# Designing a minibinder against the OmpA-like domain-containing protein from Acinetobacter

Target sequence, numbered along the chain shown: MKKLILLVSSAVIFTACTQQPVKTVATGPVVKTLPYLKELQQGIAIYFKNNSTQITDQDLVYVGAAAEILLSNPRAVLYVTGHTDSTGNAAVNKRVSMQRANTVKTRLITQYNVSPNQVIAEGAASAQPIADNSTAEGRAKNRRVTLALKLN

Starting binder, 89 residues, numbered the same way: MKKKFEEILEALKELRTEAAKKYLSDEAIEKYAKEIYDAVENGMDEQDAINELIDSLVEVAVDLTNEEMEEYIKKLAPLRKALEKILSQ

Co-folded model of the target and the binder:
């Protein structure tokens, strides 16, 4: 059952959704499939393509999952926190981290029609490293956005 | 031909709020319109091209206050829908 054949594909505007692994609805919330709910509540790091503000294709799955939860739960709020590595000065890092957060917020609003009131964008600059800033690999891990969902 | 380009130009002009106009000069708008028009004409996926443009428009707006950015983002949603319609023709 490798190929998913969509009999009624008139609303297949969600081509990305048809590419997602078939998820068992028994593992998520009963009413709707809410993938990654626990991970989003704990906080997920997402990353950008090399030196750009474009989210990686694999991390777009988390943005889409967050959007689905926000649309289904009007009281839910997503905190989008941008981060930099330790290079550059504080003002630049604050601006860059805010830009990263706003890129994700904009995608949620423009592509997924999420209410602006449900998404809070913040810039943490380099204040919250998760990896060693002295190495190129560690700096790449620090250049990220964190998605943290609150269901309220 | 050039009709689609002109429609893109007009859609981009709608993004120009008082706070954002310094990033969206007539010259900048023409550059953005040309970039997305050429990208799609050269075979780039339309959603990818739109995503790149939207991301660039957020990136360029570096010094907006939170309130100004909220207003700007609210205009990006109708811009996206307009571009989807224009480019799908």
């Amino acid at each position: 059952m490798k190929k998913l054949i969509l009999l009624v594909s008139s609303a297949v505007i969600f081509t990305a959704c048809t590419q997602q692994p078939v998820k068992t609805v028994a593992t998520g919330p009963v009413v709707k499939t809410l993938p990654y709910l626990k991970e989003l509540q704990q906080g997920i790091a997402i990353y950008f393509k090399n030196n750009s503000t474009q989210i990686t294709d694999q991390d777009l799955v988390y943005v889409g999952a967050a959007a689905e939860i926000l649309l289904s739960n009007p009281r839910a709020v997503l905190y989008v926190t941008g981060h930099t590595d330790s290079t550059g000065n504080a003002a630049v890092n604050k601006r860059v981290s805010m830009q990263r957060a706003n890129t994700v917020k904009t995608r949620l609003i423009t592509q997924y029609n999420v209410s602006p009131n449900q998404v809070i964008a913040e810039g943490a600059a380099s204040a919250q490293p998760i990896a060693d800033n002295s190495t190129a690999e560690g700096r790449a891990k620090n250049r990220r956005v964190t998605l943290a969902l609150k269901l309220n | 031909m050039k009709k689609k380009f002109e429609e893109i130009l007009e859609a981009l002009k709608e993004l120009r709020t008082e706070a954002a106009k310094k990033y969206l000069s007539d010259e900048a708008i023409e550059k953005y319109a040309k970039e997305i028009y050429d990208a799609v004409e050269n075979g780039m996926d339309e959603q990818d091209a739109i995503n790149e443009l939207i991301d660039s428009l957020v990136e360029v707006a570096v010094d907006l206050t939170n309130e100004e950015m909220e207003e700007y983002i609210k205009k990006l949603a109708p811009l996206r829908k307009a571009l989807e319609k224009i480019l799908s023709q």

Every structure and every outcome described here is computed; none has been measured.

## Where helix 3 begins and helix 4 ends

The first design carries Q47V/A77K. It comes out ahead of the starting binder in the prediction and becomes the parent. Binder residue 47, in helix 3, has no steady contact as Gln and only a marginal one with target Gln111 as Val. Binder residue 77, in helix 4, packs against target Thr110 both as Ala and as Lys. The longer lysine may cover more of the surface there, but the binder also shifts in its modelled position, and the two edits are not separated.

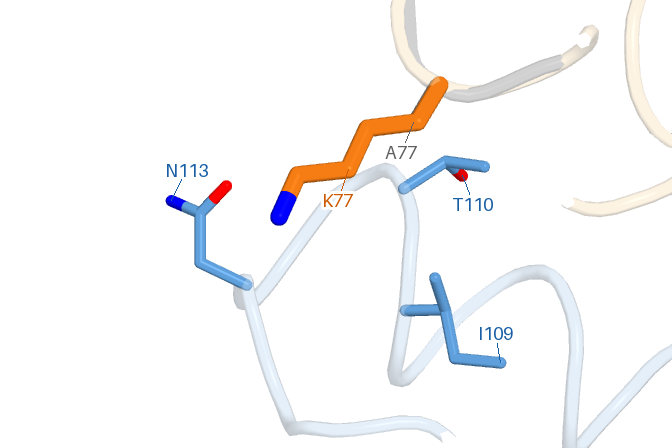
Close-up of A77K with target residues Ile109, Thr110 and Asn113 in blue, the old side chain in gray and the new one in orange, and the old binder laid onto the new pose. Here and below, any dashes link polar atoms that lie close in one sampled model; the description keeps to bonds found in a majority of the models.

## Helix 4 opposite Lys105 and Asn102

The next design makes the edits F5Y/E70D. The modelled interaction gets stronger, and both edits are carried forward. Binder residue 5, in helix 1, has no steady target contact before or after. At binder residue 70, in helix 4, Glu and the shorter Asp both form a salt bridge with target Lys105. The acid is kept and only its length changes, so the listed contacts do not explain the gain.

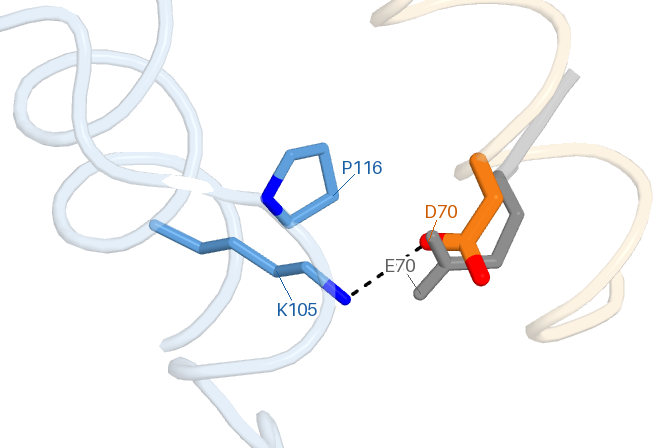
Close-up of E70D, with target residues Lys105 and Pro116.

S56N/D70R returns to the same helix 4 position and adds an edit in helix 3. This design is far inferior to the parent by the score, and the parent stands. Binder residue 56 touches nothing on the target as Ser or as Asn. Asp70 gives up its salt bridge with target Lys105, and Arg70 finds no steady contact in its place. A likely reason is charge: arginine and lysine are both positive and should repel each other.

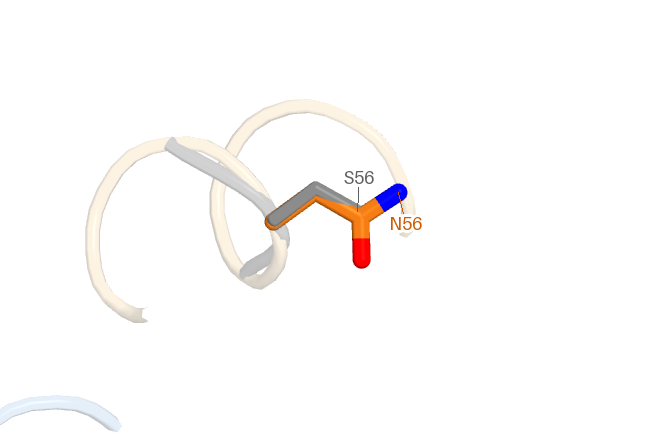
Close-up of S56N, with the old binder laid onto the new pose and no target residue close enough to be drawn.

M69F/R80Q changes two contact residues of helix 4. It is expected to be a much weaker binder than the parent, which is kept. Phe69 still packs against target Asn102, as Met69 does. Gln80 keeps the contact of Arg80 with target Thr110 but loses the one with target Gln111. Elsewhere, binder Ile54 gains contact with Thr110 while binder Asn51 loses target Arg107. Arg80 sits near Arg107, a like charge, yet removing it brings no net benefit here. The shorter reach of glutamine may contribute to the loss, though M69F could also be responsible.

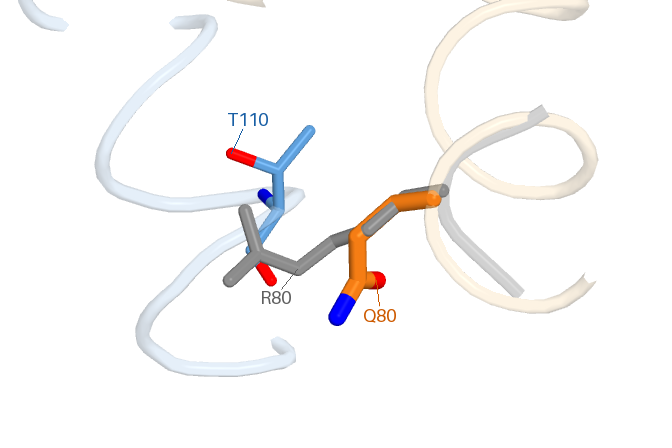
Close-up of R80Q, with target residue Thr110 and the old binder laid onto the new pose.

## The patch around Met98 and Gln99

E35D/N66G pairs an edit in helix 2 with one in helix 4. The design comes out behind in the prediction, so the parent does not change. Binder residue 35 has no steady target contact with either acid. Asn66 makes a slight contact with target Met98, which Gly66 lacks, and binder Ile73 loses its packing against target Lys105. Glycine has no side chain to offer, which plausibly accounts for the lost touch at Met98, but not necessarily for the whole drop.

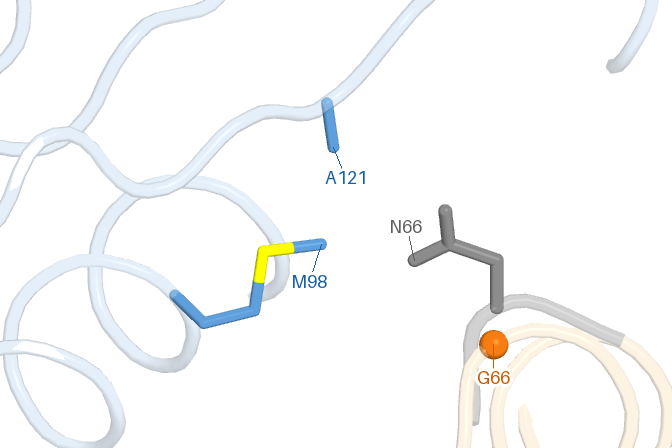
Close-up of N66G, with target residues Met98 and Ala121.

A19P/E59A combines a loop edit with one in helix 3. The prediction favors this design over the parent, and it takes the parent's place. Binder residue 19 stays clear of the target as Ala and as Pro. At binder residue 59, the backbone of Glu59 hydrogen-bonds to target Gln99; with Ala59 that bond is no longer listed, and the residue packs against Gln99 instead. A small, uncharged side chain may suit this close contact better, although any share due to A19P is unknown.

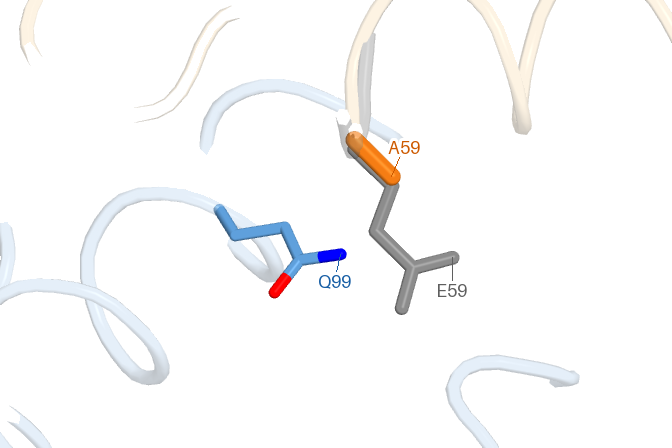
Close-up of E59A, with target residue Gln99 and the old binder laid onto the new pose.

## Along helix 4, from Asn102 to Asn113

K75L/R80H leaves the predicted binding about level with the parent, so neither edit is adopted. Binder residue 75 has no steady target contact as Lys or Leu. His80 keeps target Thr110 but gives up the packing of Arg80 against target Gln111. The binder shifts, and its Asn51 gains a hydrogen bond to Gln111. That new bond may offset what residue 80 loses.

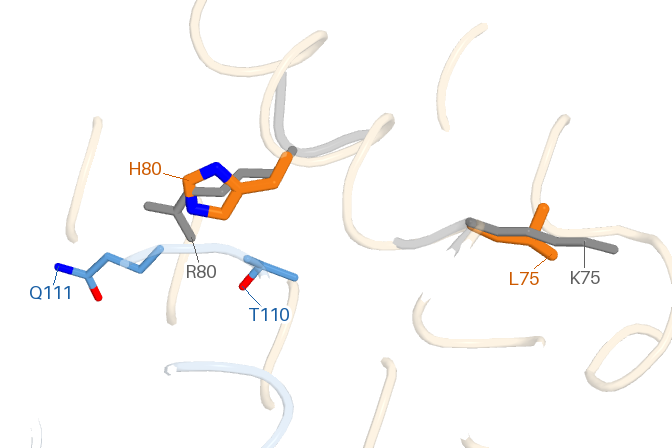
Close-up of R80H and K75L, with target residues Thr110 and Gln111.

With E52K/M69E, the modelled interaction gets much weaker, and the parent remains in place. Lys52, in helix 3, only grazes target Gln54, where Glu52 has no steady contact. Glu69 still packs against target Asn102 and adds a hydrogen bond to it; binder Asp55 also gains packing against target Thr103. More contacts therefore accompany a worse prediction. One possible reason is that a charged side chain pays a cost at a spot where methionine is nonpolar.

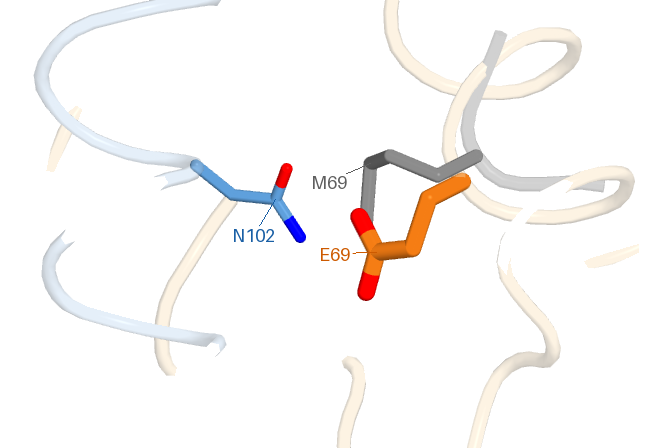
Close-up of M69E, with target residue Asn102.

M69S/D70W alters two neighboring residues. The design is far behind the parent in the prediction and is set aside. The model settles on no reliable arrangement, so the new contacts cannot be read. What the parent has at these positions is Met69 packed against target Asn102 and Asp70 in a salt bridge with target Lys105. Tryptophan carries no negative charge to replace that salt bridge, a plausible part of the loss.

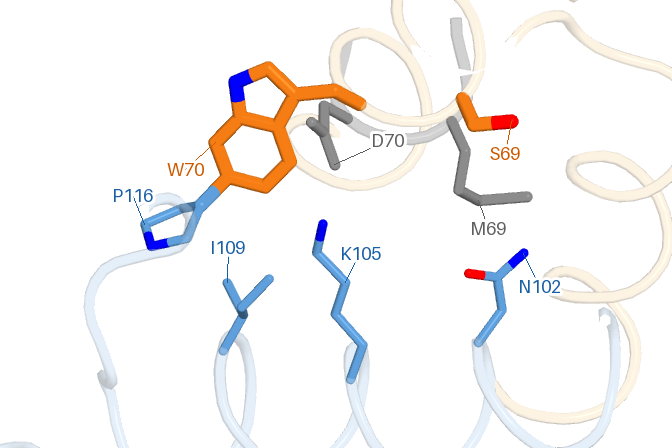
Close-up of D70W and M69S, with target residues Asn102, Lys105, Ile109 and Pro116.

V47P/L76K is predicted to bind far less well than the parent, which carries on unchanged. Here too the modelled placement is unreliable, and nothing firm can be said about new contacts. In the parent, Val47 lightly touches target Gln111, and Leu76 lightly touches target Thr106 and Thr110. Lysine puts a charge where leucine is nonpolar, which may hurt; proline within helix 3 is an equally open suspect.

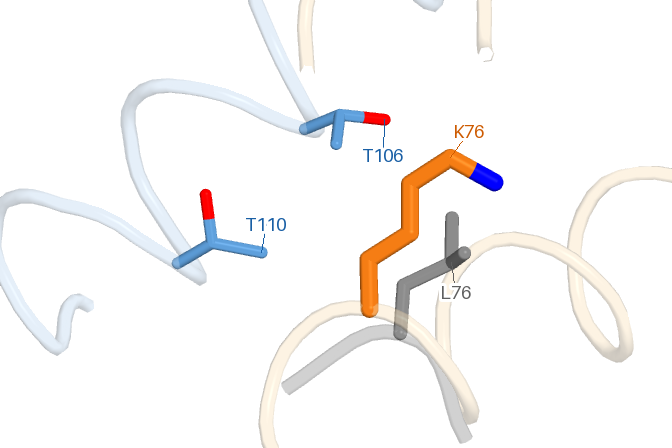
Close-up of L76K, with target residues Thr106 and Thr110.

K77E/R80N replaces two positively charged residues near the end of helix 4. By the score it is far inferior, and the parent holds. In the parent, Lys77 packs against target Thr110 and hydrogen-bonds to target Asn113; Glu77 has neither contact and packs against target Ile109. Asn80 keeps Thr110 and adds a hydrogen bond to its backbone, but loses target Gln111. The binder shifts, and its Asn51 gains a hydrogen bond to Gln111. Both new side chains are shorter than the old ones, so lost reach is a reasonable inference.

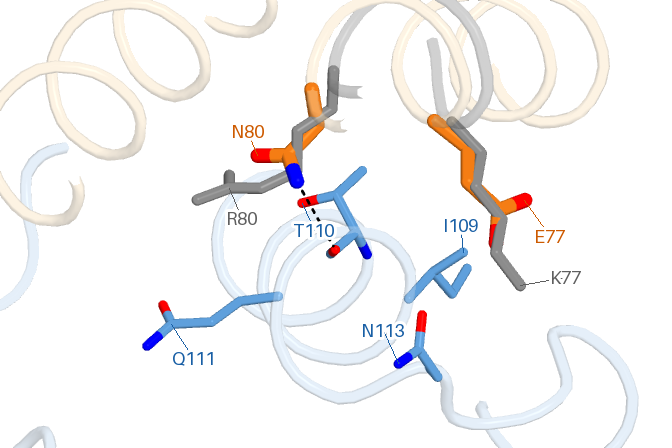
Close-up of K77E and R80N, with target residues Ile109, Thr110, Gln111 and Asn113.

D63I/L76I reaches from the loop before helix 4 into the helix itself. The predicted interaction drops sharply, and the parent is retained. Ile63 has no steady target contact, whereas Asp63 forms a salt bridge with target Arg95. Ile76 packs more fully against target Thr106 and Thr110 than Leu76 does. Binder Arg80 gains a hydrogen bond to Thr110 but comes close to the like-charged target Arg107. The missing salt bridge is the likeliest reason for the drop, since isoleucine has no charge to offer Arg95.

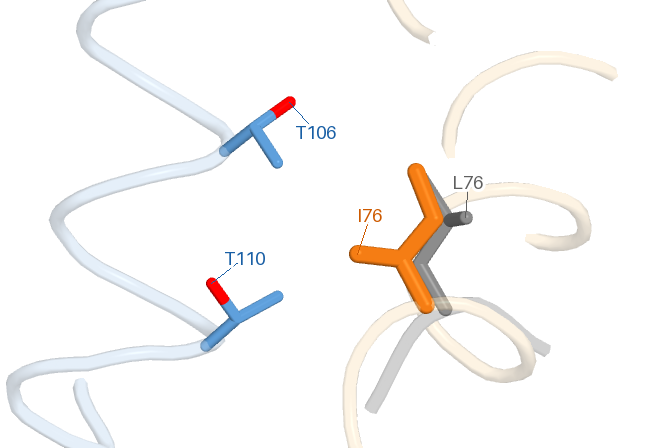
Close-up of L76I, with target residues Thr106 and Thr110.

K77E/R80M is also expected to be a much weaker binder than the parent, so the parent stays. Glu77 packs against target Ile109 and Thr110 but lacks the hydrogen bond of Lys77 to target Asn113. Met80 keeps Thr110 and loses target Gln111, while binder Asp55 gains packing against target Thr103. The loss of the bond to Asn113 may matter, but the pair does not show which edit weighs more.

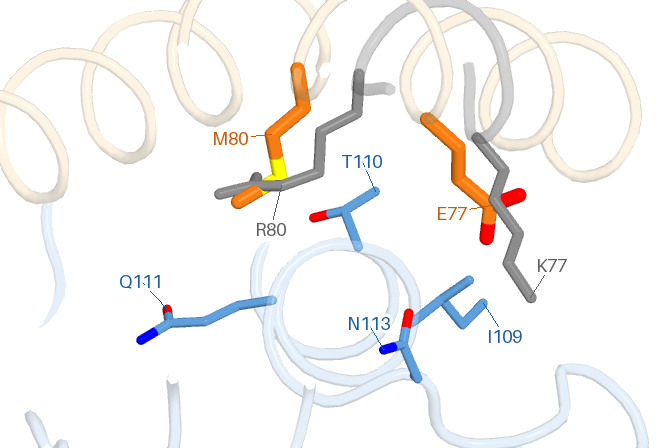
Close-up of K77E and R80M, with target residues Ile109, Thr110, Gln111 and Asn113.

## Helix 3 against Gln99, Thr103 and Arg107

N51F/A59Q enlarges two side chains of helix 3. The design falls behind the parent in the prediction and is not carried forward. Phe51 keeps the packing of Asn51 against target Arg107 and adds target Thr110 and Gln111. Gln59 still packs against target Gln99, adds target Thr53, and gains hydrogen bonds to the Thr53 backbone and to Thr103; its own backbone also bonds to Gln99. The binder shifts, however, and its Arg80 trades packing against Thr110 and Gln111 for a hydrogen bond to the Thr110 backbone. The added bulk may force that shift, at a cost the new contacts do not repay.

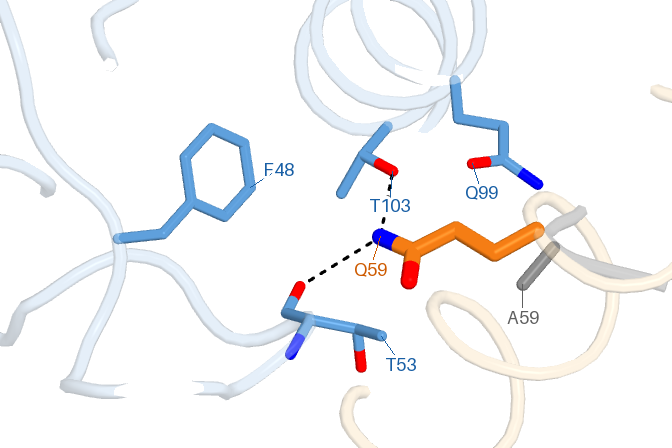
Close-up of A59Q, with target residues Phe48, Thr53, Gln99 and Thr103.

D55Y/A59L fares far worse than the parent by the score, and the parent is unchanged. Asp55 forms a salt bridge with target Arg107; Tyr55 instead packs against target Thr53 and Thr103. Leu59 keeps the packing against target Gln99, and its backbone adds a hydrogen bond there. The binder shifts and its Asn51 loses Arg107. Tyrosine cannot supply the negative charge that pairs with Arg107, a probable contributor.

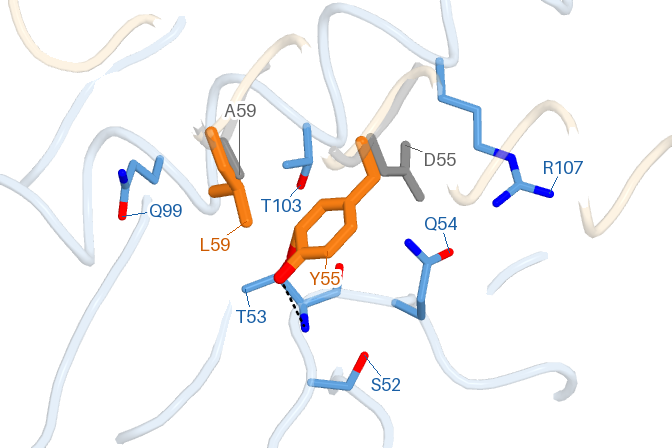
Close-up of D55Y and A59L, with target residues Ser52, Thr53, Gln54, Gln99, Thr103 and Arg107.

E52A/M69N weakens the modelled interaction severely, leaving the parent as it is. Ala52 makes only a faint contact with target Gln54. Asn69 packs against target Asn102 and hydrogen-bonds to it, so the contacts alone do not explain the fall. The loss of a nonpolar side chain at residue 69 is one possible reason.

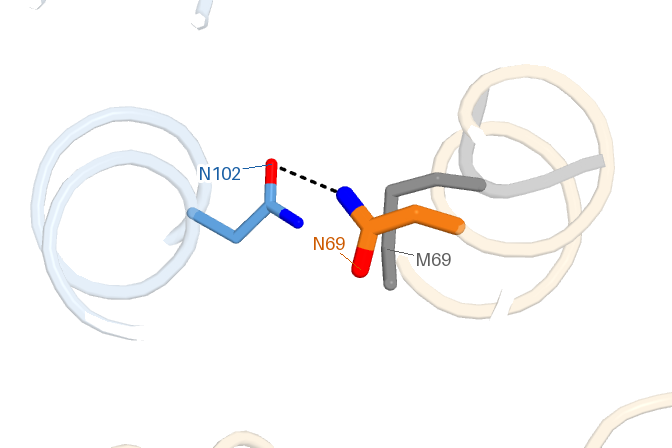
Close-up of M69N, with target residue Asn102.

D48Y/R80E comes out far behind in the prediction, and the parent keeps its place. No dependable arrangement emerges from the model. In the parent, Asp48 packs against target Lys3 and hydrogen-bonds to the backbone of target Leu4, while Arg80 packs against target Thr110 and Gln111. Tyrosine lacks the negative charge that aspartate holds near Lys3, which may contribute.

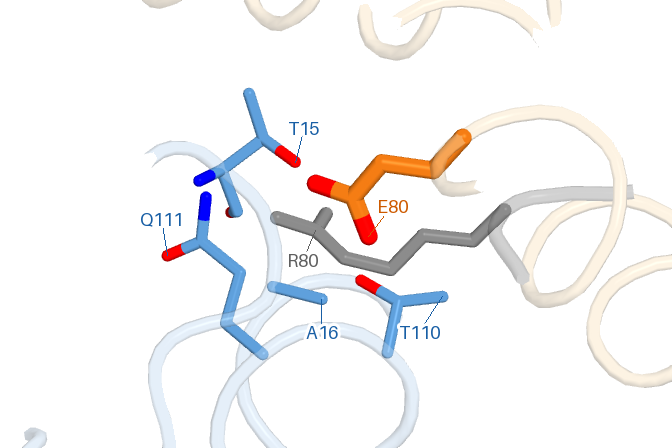
Close-up of R80E, with target residues Thr15, Ala16, Thr110 and Gln111.

The overall best is therefore the parent that carries F5Y, A19P, Q47V, E59A, E70D and A77K, predicted to be far stronger than the starting binder: MKKKYEEILEALKELRTEPAKKYLSDEAIEKYAKEIYDAVENGMDEVDAINELIDSLVAVAVDLTNEEMDEYIKKLKPLRKALEKILSQ

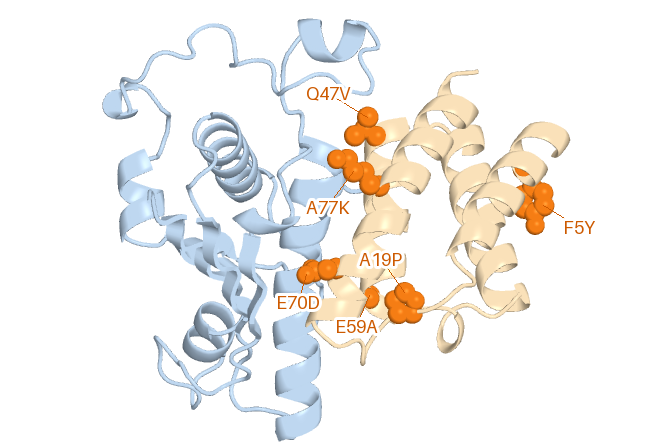
The whole final complex, with the target in pale blue, the binder in pale orange, and the side chains that differ from the start as orange spheres.

## What this target wants from a binder

The target presents a positively charged face, and the predictions favor acids opposite it: binder Asp55 for target Arg107, Asp63 for Arg95 and Asp70 for Lys105. Every design that removes one of these acids falls far behind, though always with a second edit present. At residue 70, Asp is in the better design than Glu, but that comparison includes F5Y. Asp48, near target Lys3 and Leu4, also looks worth keeping, on thinner evidence.

Between the charges, binder residue 69 is best left as methionine against target Asn102. Phe, Glu, Ser and Asn all appear there in much weaker designs, even where a hydrogen bond is gained. Residue 59 favors small alanine beside target Gln99; the designs with Gln or Leu are worse despite added contacts. Val58, Val62 and Ile73 supply further nonpolar packing, but no edit tests them directly.

Toward the end of helix 4, the predictions favor long, positively charged side chains: Lys77 by target Thr110 and Asn113, and Arg80 by Thr110 and Gln111. Glu77 appears only in much weaker designs. At residue 80, His is tolerated alongside K75L, while Gln, Asn, Met and Glu all accompany large losses. Leu76 is safest kept, since neither of its replacements is tested alone.

The thing to avoid is trading a charge-matched or well-packed residue for a longer list of contacts. Several designs gain hydrogen bonds or packing and still score worse. Because the edits come in pairs, testing them singly would show which of these preferences hold.